Target, a MoaD/ThiS family protein from a Candidatus Bathyarchaeota archaeon (possibly one domain of it): MEVYVKFFSSLARQAGRQRIMEFKEGITLADAVEDIFRTLKRGKLRLIDERSTLSYVKVFHNGKIADGKSVLRDGDETAFYPPISGG

Starting nanobody, numbered sequentially along its chain: QVQLVESGGGLVQPGGSLRLSCAASGSPISDYDVGWYRQAPGEQRESVASMAITGTKEYADSVKGRFTISRDNAKNTVALQMNSLKPEDTAVYYCHAMTYEGPESFEYWGQGTQVTVSS

Predicted complex (target, then binder):
């Protein structure tokens, strides 16, 4: 199944605005996010903290705050925003 | 720890097909994120297709719909099926494997196989 993976702000400048990734049926959002970040590491992108990426990056699933236990479906969207900073 | 040897490259006409194979030895290929990269003369090496240990795949925009990565754990191989080939696909193709041990990453490369698309 195919999922749209979108990056915003500084993440978009280094990872690109959108990718399409093909996941196995039944994958949870948490597992998909892990695979997404592994793919970015393979491309040697350094924007994302290697120790705990979910704690520093805001993730949205189909426009709503992500629930890591949610199961992804074909055509779903995941959106990634950089860490919150003052102002 | 894993050694990778590519095969299946060659000369093919535009619109043709090739199947690249990457034989892994020394470790089970199922333990690695795998992928195919290519490098044309004077160009940077670029990712073509990737597959995580979980089976998650990604393709470069330029090959999506034409190329398919697959993994056969029983044969310890990775393959790249290349259809509807274009002259722009001419490059040396490299098999790639990656694994992690804590914060460290380890990459392994094959020697490459030449693909030439020309009339």
């Amino acid at each position: 199944m195919e999922v749209y993976v979108k990056f915003f702000s500084s993440l978009a400048r280094q990872a690109g605005r959108q990718r399409i990734m093909e996941f196995k049926e039944g994958i949870t959002l948490a597992d998909a996010v892990e695979d997404i970040f592994r793919t970015l590491k393979r491309g040697k992108l350094r924007l994302i903290d290697e120790r705990s990426t979910l704690s520093y990056v805001k993730v949205f699933h189909n426009g709503k705050i992500a629930d890591g236990k949610s199961v992804l479906r074909d055509g779903d969207e995941t959106a990634f925003y950089p860490p919150i900073s003052g102002g | 720890q894993v050694q990778l040897v590519e095969s299946g490259g060659g000369l093919v006409q535009p619109g043709g097909s090739l199947r690249l194979s990457c034989a892994a030895s020394g470790s089970p290929i199922s333990d690695y994120d795998v992928g195919w990269y290519r490098q044309a003369p004077g160009e940077q090496r670029e990712s073509v297709a990737s597959m995580a240990i979980t089976g998650t795949k990604e393709y470069a925009d330029s090959v999506k719909g034409r190329f398919t990565i697959s993994r056969d754990n029983a044969k310890n191989t990775v393959a790249l099926q290349m259809n509807s080939l274009k002259p722009e696909d001419t490059a040396v193709y490299y098999c790639h494997a990656m694994t992690y041990e804590g914060p460290e990453s380890f990459e392994y490369w094959g020697q490459g196989t030449q693909v030439t698309v020309s009339s």

The site combined strand residues of the target (Glu2 and Arg19 through Phe23), a largely basic helical patch (Asp35, Arg38, Thr39, Lys41, Arg42) and loop residue Lys44. The nanobody's CDR2 ran along the strand and reached Asp35, while CDR1 and CDR3 faced the basic residues. Nothing was measured: all structures and binding outcomes came from computation.

The first candidate put phenylalanine in place of the binder's Tyr100, which rested against target Arg38, and arginine in place of Glu107, which formed a salt bridge with target Lys44. It was predicted to bind more weakly than the starting design. No reliable pose emerged. Turning an acid into a base beside Lys44 may have caused repulsion, though the two substitutions were not separated.

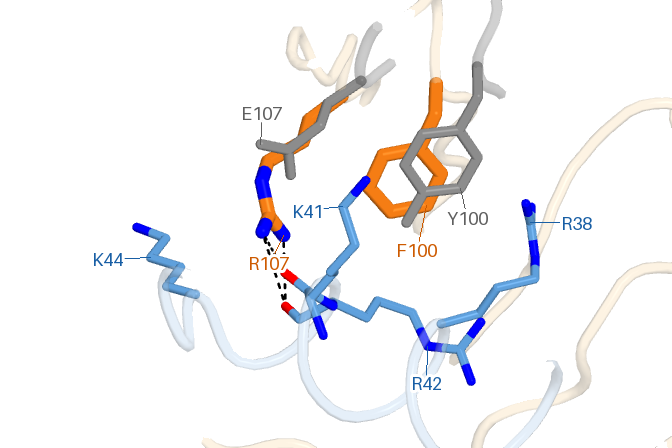
Phenylalanine at 100 and arginine at 107 near Arg38, Lys41, Arg42 and Lys44, with old side chains gray, new ones orange and target residues blue. In every panel, a dashed line is a polar contact in that particular model; the description keeps to bonds found in a majority of the models.

Next came methionine in place of Glu58, which paired with target Arg19 and leaned on Met21, together with glutamine in place of Tyr100, the neighbor of Arg38. The predicted effect was negative, and the binder's placement became uncertain. Losing either a salt bridge or an aromatic surface could have been responsible.

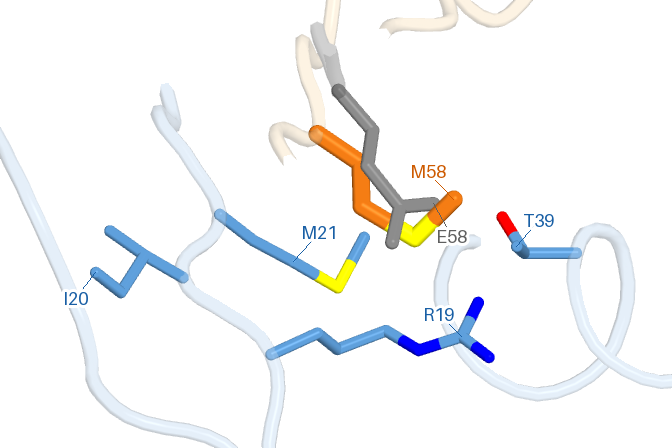
Methionine at 58 with target Arg19, Ile20, Met21 and Thr39.

Proline in place of Tyr59 was combined with glutamate in place of His96; the original residues only grazed target Glu22 and Arg42, respectively. This candidate was predicted to bind more weakly and had no dependable pose. Such faint contacts explained little, although proline can disrupt a strand.

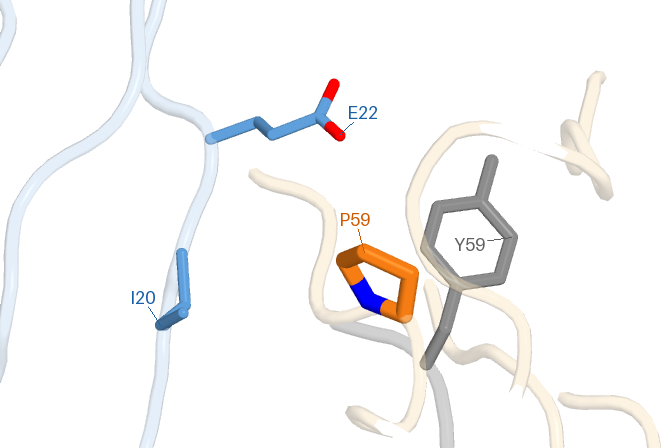
Proline at 59 with target Ile20 and Glu22.

Glutamate went in place of Pro103, a CDR3 residue with no lasting target contact. The predicted effect was positive, and this candidate became the current lead. Target Arg42 exchanged a hydrogen bond with binder Ser50 for one with the Val34 backbone. The new glutamate lay near the like-charged target Glu50, so its own contacts did not explain the gain; added loop freedom or attraction to the broadly basic patch may have helped.

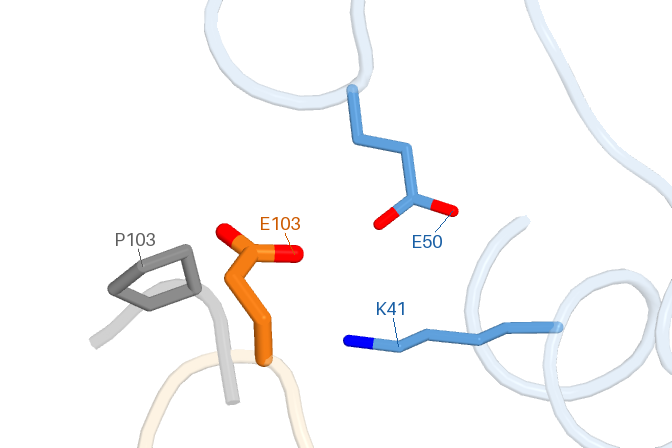
Glutamate at 103 with target Lys41 and Glu50.

Serine in place of Glu58 and aspartate in place of Glu107 altered the partners of target Arg19 and Lys44. Predicted binding was essentially unchanged, and the current lead stood. The pose shifted: Ser58 hydrogen-bonded to Arg19, Asp107 paired with Arg42, and binder Tyr59 and Asp61 bonded to target Ile20 and Gln18. These gains perhaps offset the losses, which included the salt bridge from framework Lys64 to target Glu2.

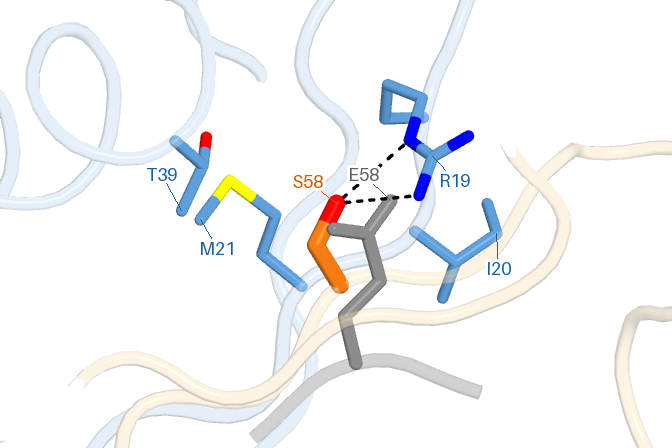
Serine at 58 with target Arg19, Ile20, Met21 and Thr39.

Another candidate had leucine in place of Ala52, which made no consistent contact, and tryptophan in place of Tyr100, which by then lay against target Lys41 and hydrogen-bonded to the Arg42 backbone. It was predicted to bind far more tightly and became the current lead, carrying both substitutions forward with Glu103. Leu52 nestled against target Asp35 and Arg38, while Trp100 kept the Lys41 contact without the hydrogen bond. Leucine plausibly filled an empty space and tryptophan offered a broad face to the lysine's carbon chain, but neither was introduced alone.

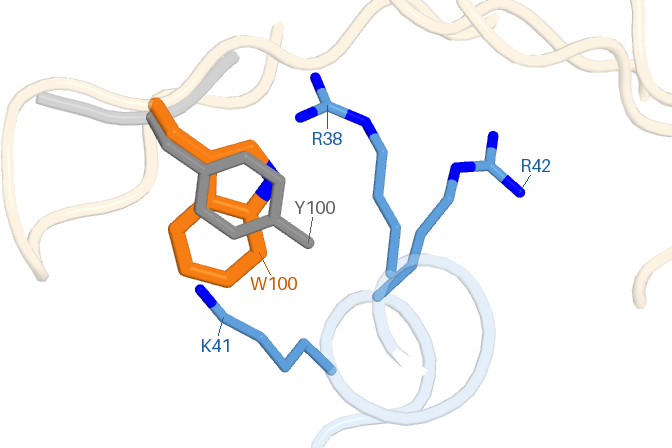
Tryptophan at 100 with target Arg38, Lys41 and Arg42.

Asparagine was tried in place of Thr54, which both hydrogen-bonded to target Asp35 and sat snugly against it. The predicted effect was strongly negative. Asn54 retained the bond but lost the packing, and new contacts elsewhere with target Thr39 and Ile20 did not compensate. Threonine's compact, branched shape apparently mattered as well as its polarity.

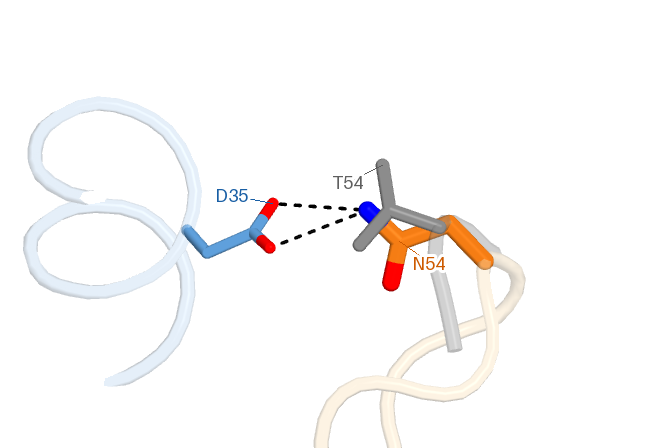
Asparagine at 54 with target Asp35.

Asparagine in place of Thr56 came with isoleucine in place of Lys57. Thr56 had touched target Phe23 and hydrogen-bonded to Asp35; Lys57 had held Glu22 through a backbone hydrogen bond and a salt bridge. Much weaker binding was predicted, with no trustworthy pose. Disturbing two adjacent anchors probably loosened CDR2 from the target's strand.

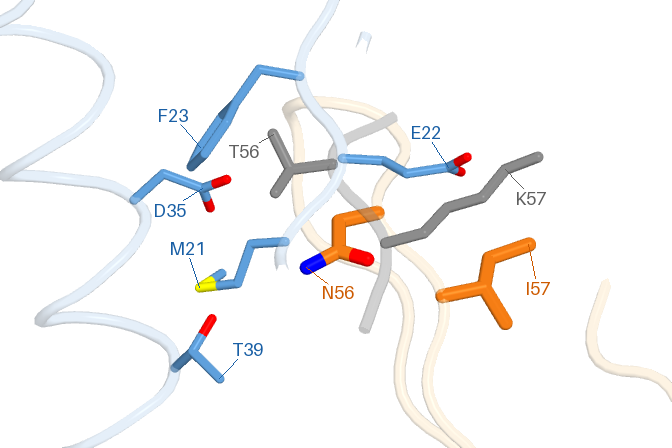
Asparagine at 56 and isoleucine at 57 with target Met21, Glu22, Phe23 and Asp35.

Isoleucine in place of Thr56 changed only the residue contacting target Phe23 and Asp35. The predicted effect was negative and large, and the complex could not be modelled with confidence. Isoleucine keeps threonine's branching but is bulkier and lacks the hydroxyl, suggesting that this spot needed a small hydrogen-bond donor.

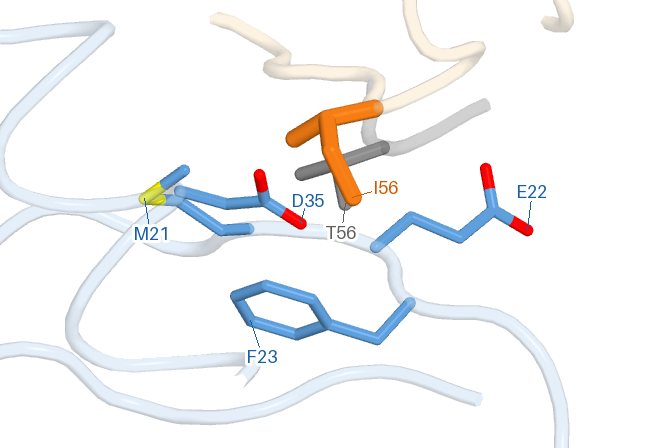
Isoleucine at 56 with target Met21, Glu22, Phe23 and Asp35.

Methionine went in place of Leu52, which lay against target Asp35 and Arg38. This candidate was predicted to bind more weakly. Met52 reached the same residues, leaving the contacts uninformative; an unbranched, more flexible chain may have filled the space less well.

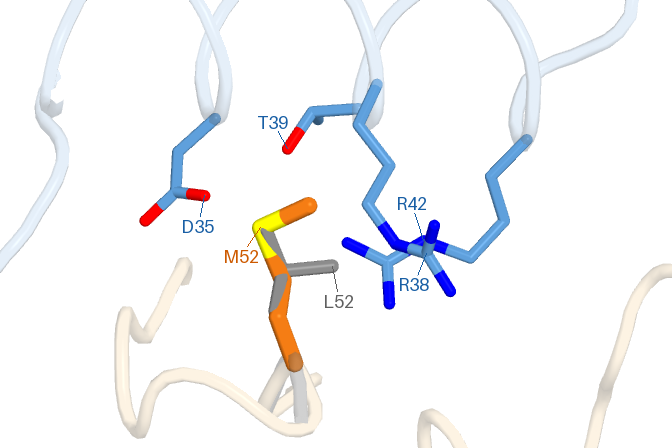
Methionine at 52 with target Asp35, Arg38, Thr39 and Arg42.

Lysine in place of Leu52, beside target Asp35 and Arg38, was paired with asparagine in place of Thr56, beside Phe23 and Asp35. The predicted effect was strongly negative, and no convincing pose remained. A positive charge near Arg38 could have been costly, as could the loss of threonine's fit.

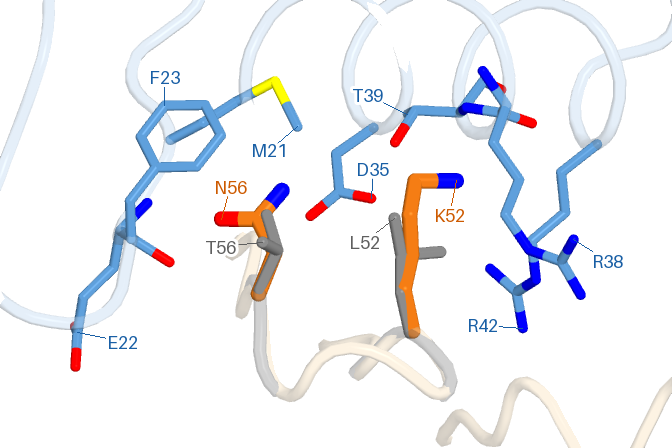
Lysine at 52 and asparagine at 56, laid onto the earlier design's pose, near target Phe23, Asp35 and Arg38.

In CDR1, glutamate was put in place of Asp33, which touched target Arg38 and Arg42 and formed a salt bridge with the former. Weaker binding was predicted. Glu33 bridged to both arginines, but its packing against Arg42 disappeared, as did the pairing of binder Glu107 with target Lys44. The longer acid may have rearranged the charge network at a net cost.

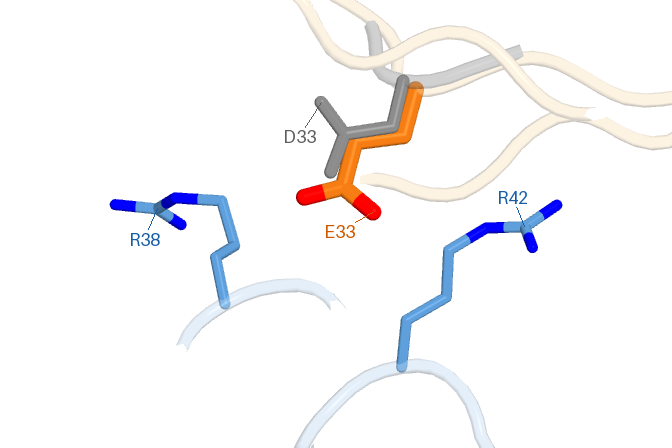
Glutamate at 33 with target Arg38 and Arg42.

Serine in place of Glu58 and aspartate in place of Glu107 returned on the current lead, where the glutamates still paired with target Arg19 and Lys44. The predicted effect was negative. Ser58, Tyr59 and Asp61 made the same new bonds as before, but Asp107 found no stable partner. The missing Arg42 salt bridge might explain why a previously neutral pair now carried a cost.

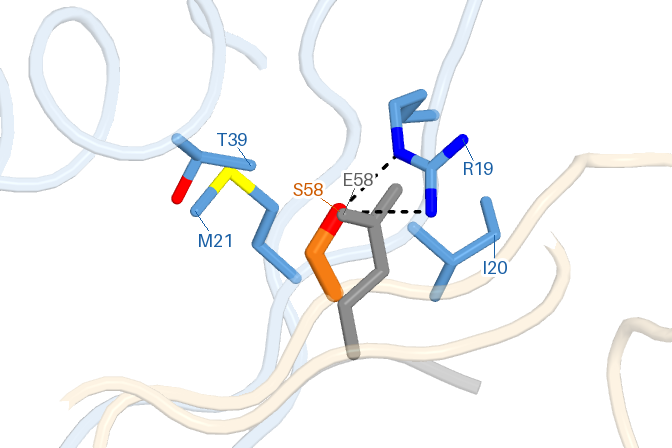
Serine at 58 with target Arg19, Ile20, Met21 and Thr39.

Leucine was placed where Val34 had only brushed target Arg42. The predicted effect was about neutral, and the current lead was kept. Leu34 remained just as peripheral, so the extra carbon probably added nothing to the interface.

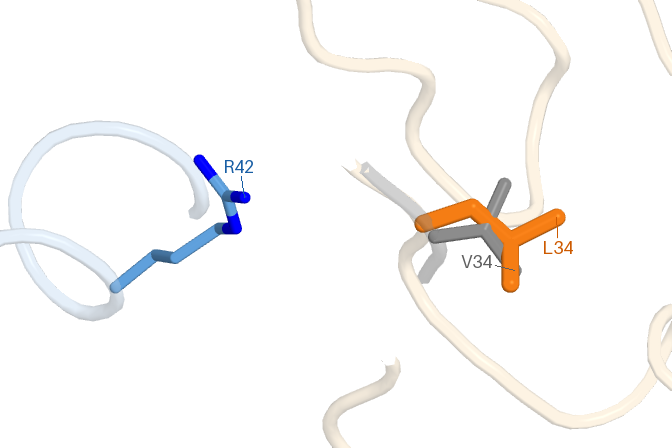
Leucine at 34 with target Arg42.

The following candidate had leucine in place of Ile53, which scarcely reached target Arg38, and histidine in place of Thr54, a partner of Asp35. It was predicted to bind more weakly. Leu53 settled against Arg38, and His54 spread over target Asp31, Glu34 and Asp35, hydrogen-bonding to Glu34. However, binder Lys57 and Glu58 lost their salt bridges to Glu22 and Arg19, suggesting that contact with the helix was gained at the strand's expense.

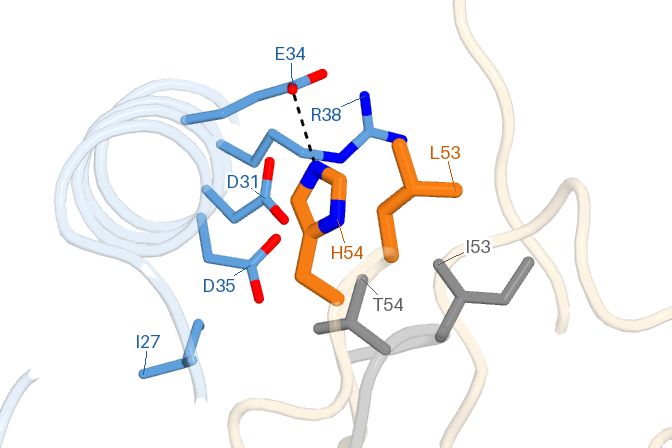
Histidine at 54 and leucine at 53 with target Asp31, Glu34, Asp35 and Arg38.

Phenylalanine went in place of Trp100, which rested on target Lys41. Predicted binding hardly moved, and tryptophan stayed. Phe100 touched Arg38, Lys41 and Arg42, while Arg42 gained a salt bridge with binder Asp33 and lost a hydrogen bond with His96. Either ring seemed able to cover these long basic side chains.

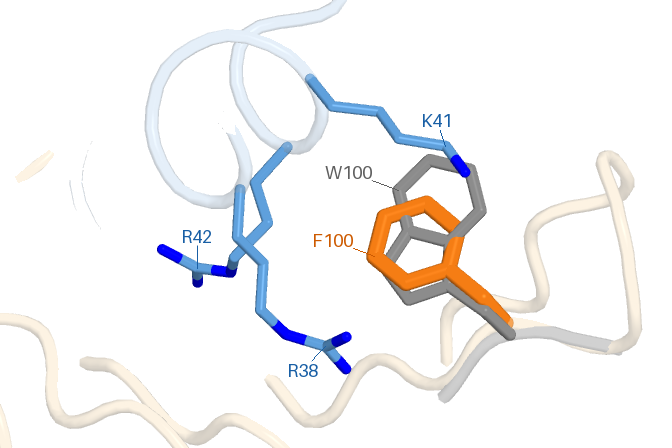
Phenylalanine at 100 with target Arg38, Lys41 and Arg42.

Phenylalanine in place of Leu52 and tyrosine in place of Thr56 changed two residues adjoining target Asp35, which also touched Arg38 and Phe23, respectively. The candidate was predicted to bind far more weakly and lacked a well-defined pose. One or both rings probably overcrowded this part of the site.

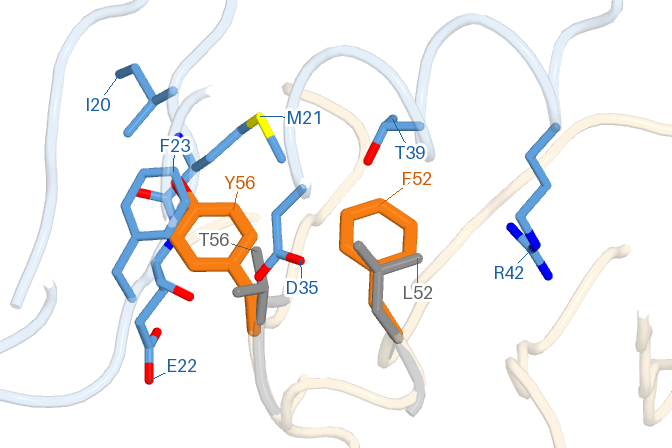
Tyrosine at 56 and phenylalanine at 52, laid onto the earlier design's pose, near target Phe23, Asp35, Thr39 and Arg42.

Alanine in place of Asp33, the salt-bridge partner of target Arg38, was combined with lysine in place of Gly55, which lightly touched Glu22. The predicted effect was sharply negative, with no reliable placement of the binder. Removing the acid beside the arginines was one plausible cause, and straining the CDR2 turn by replacing glycine was another.

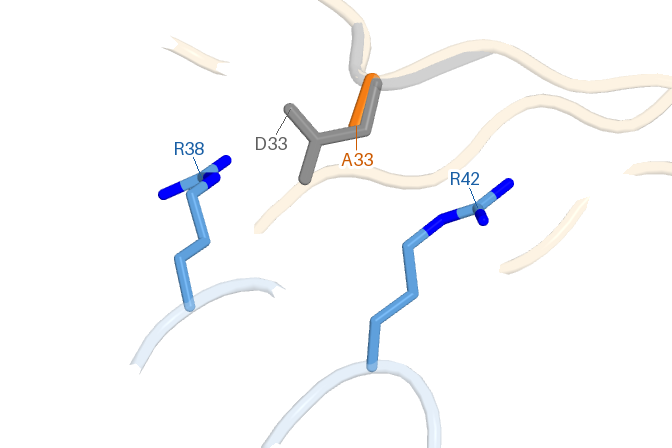
Alanine at 33, laid onto the earlier design's pose, with target Arg38 and Arg42.

Leucine was tested in place of Lys57, which engaged target Glu22 through both backbone and side chain. This candidate was predicted to bind more weakly. The backbone hydrogen bond survived, but the salt bridge and packing were gone, and new contacts with target Arg42 and Thr39 did not make up for them. The lysine side chain therefore appeared to contribute in its own right.

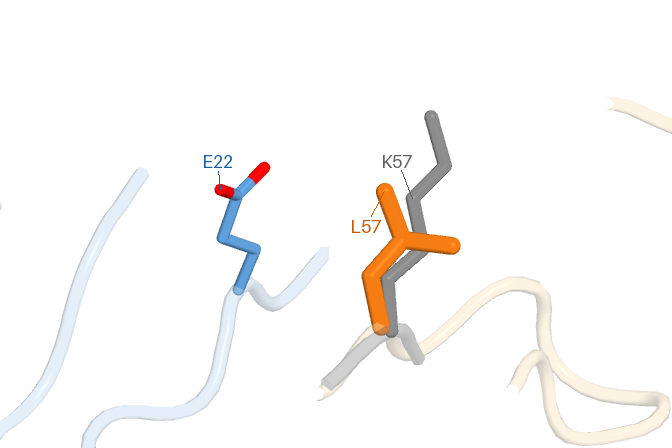
Leucine at 57 with target Glu22.

The best design overall carried Leu52, Trp100 and Glu103, and was predicted to bind far more tightly than the starting nanobody. In its confidently modelled interface, Glu103 formed a salt bridge with target Arg51.

Final nanobody: QVQLVESGGGLVQPGGSLRLSCAASGSPISDYDVGWYRQAPGEQRESVASMLITGTKEYADSVKGRFTISRDNAKNTVALQMNSLKPEDTAVYYCHAMTWEGEESFEYWGQGTQVTVSS

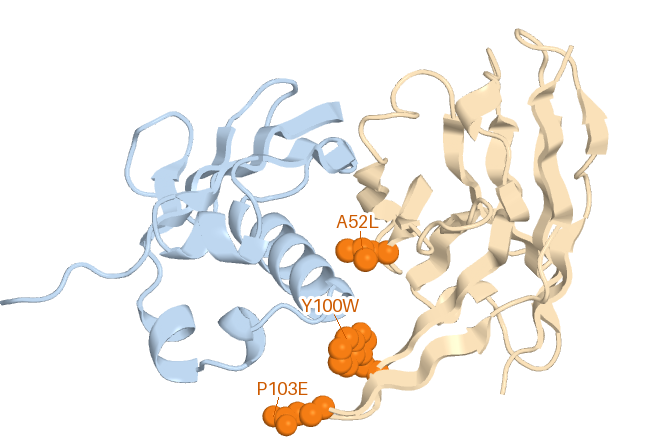
The whole final complex, with the target pale blue, the binder pale orange and side chains that differ from the start as orange spheres.

The predictions favored a closely fitted CDR2 around target Asp35. Threonine suited binder positions 54 and 56, where it supplied both a hydrogen bond and compact packing, and every candidate replacing either fared worse. At 52, leucine against Asp35 and Arg38 was preferred to methionine. Along the target's strand, the favored arrangement matched charges: Lys57 to Glu22, Glu58 to Arg19 and Lys64 to Glu2.

Facing the basic patch, the predictions favored aspartate over glutamate at 33 for Arg38, tryptophan or phenylalanine at 100 against Lys41, and glutamates at 103 and 107 for Arg51 and Lys44. They argued against enlarging the threonines, removing the charge at 57, or trading established salt bridges for more contacts elsewhere. Bulky rings in CDR2 and positive charges aimed at the basic patch also looked unfavorable, though that evidence came only from paired substitutions.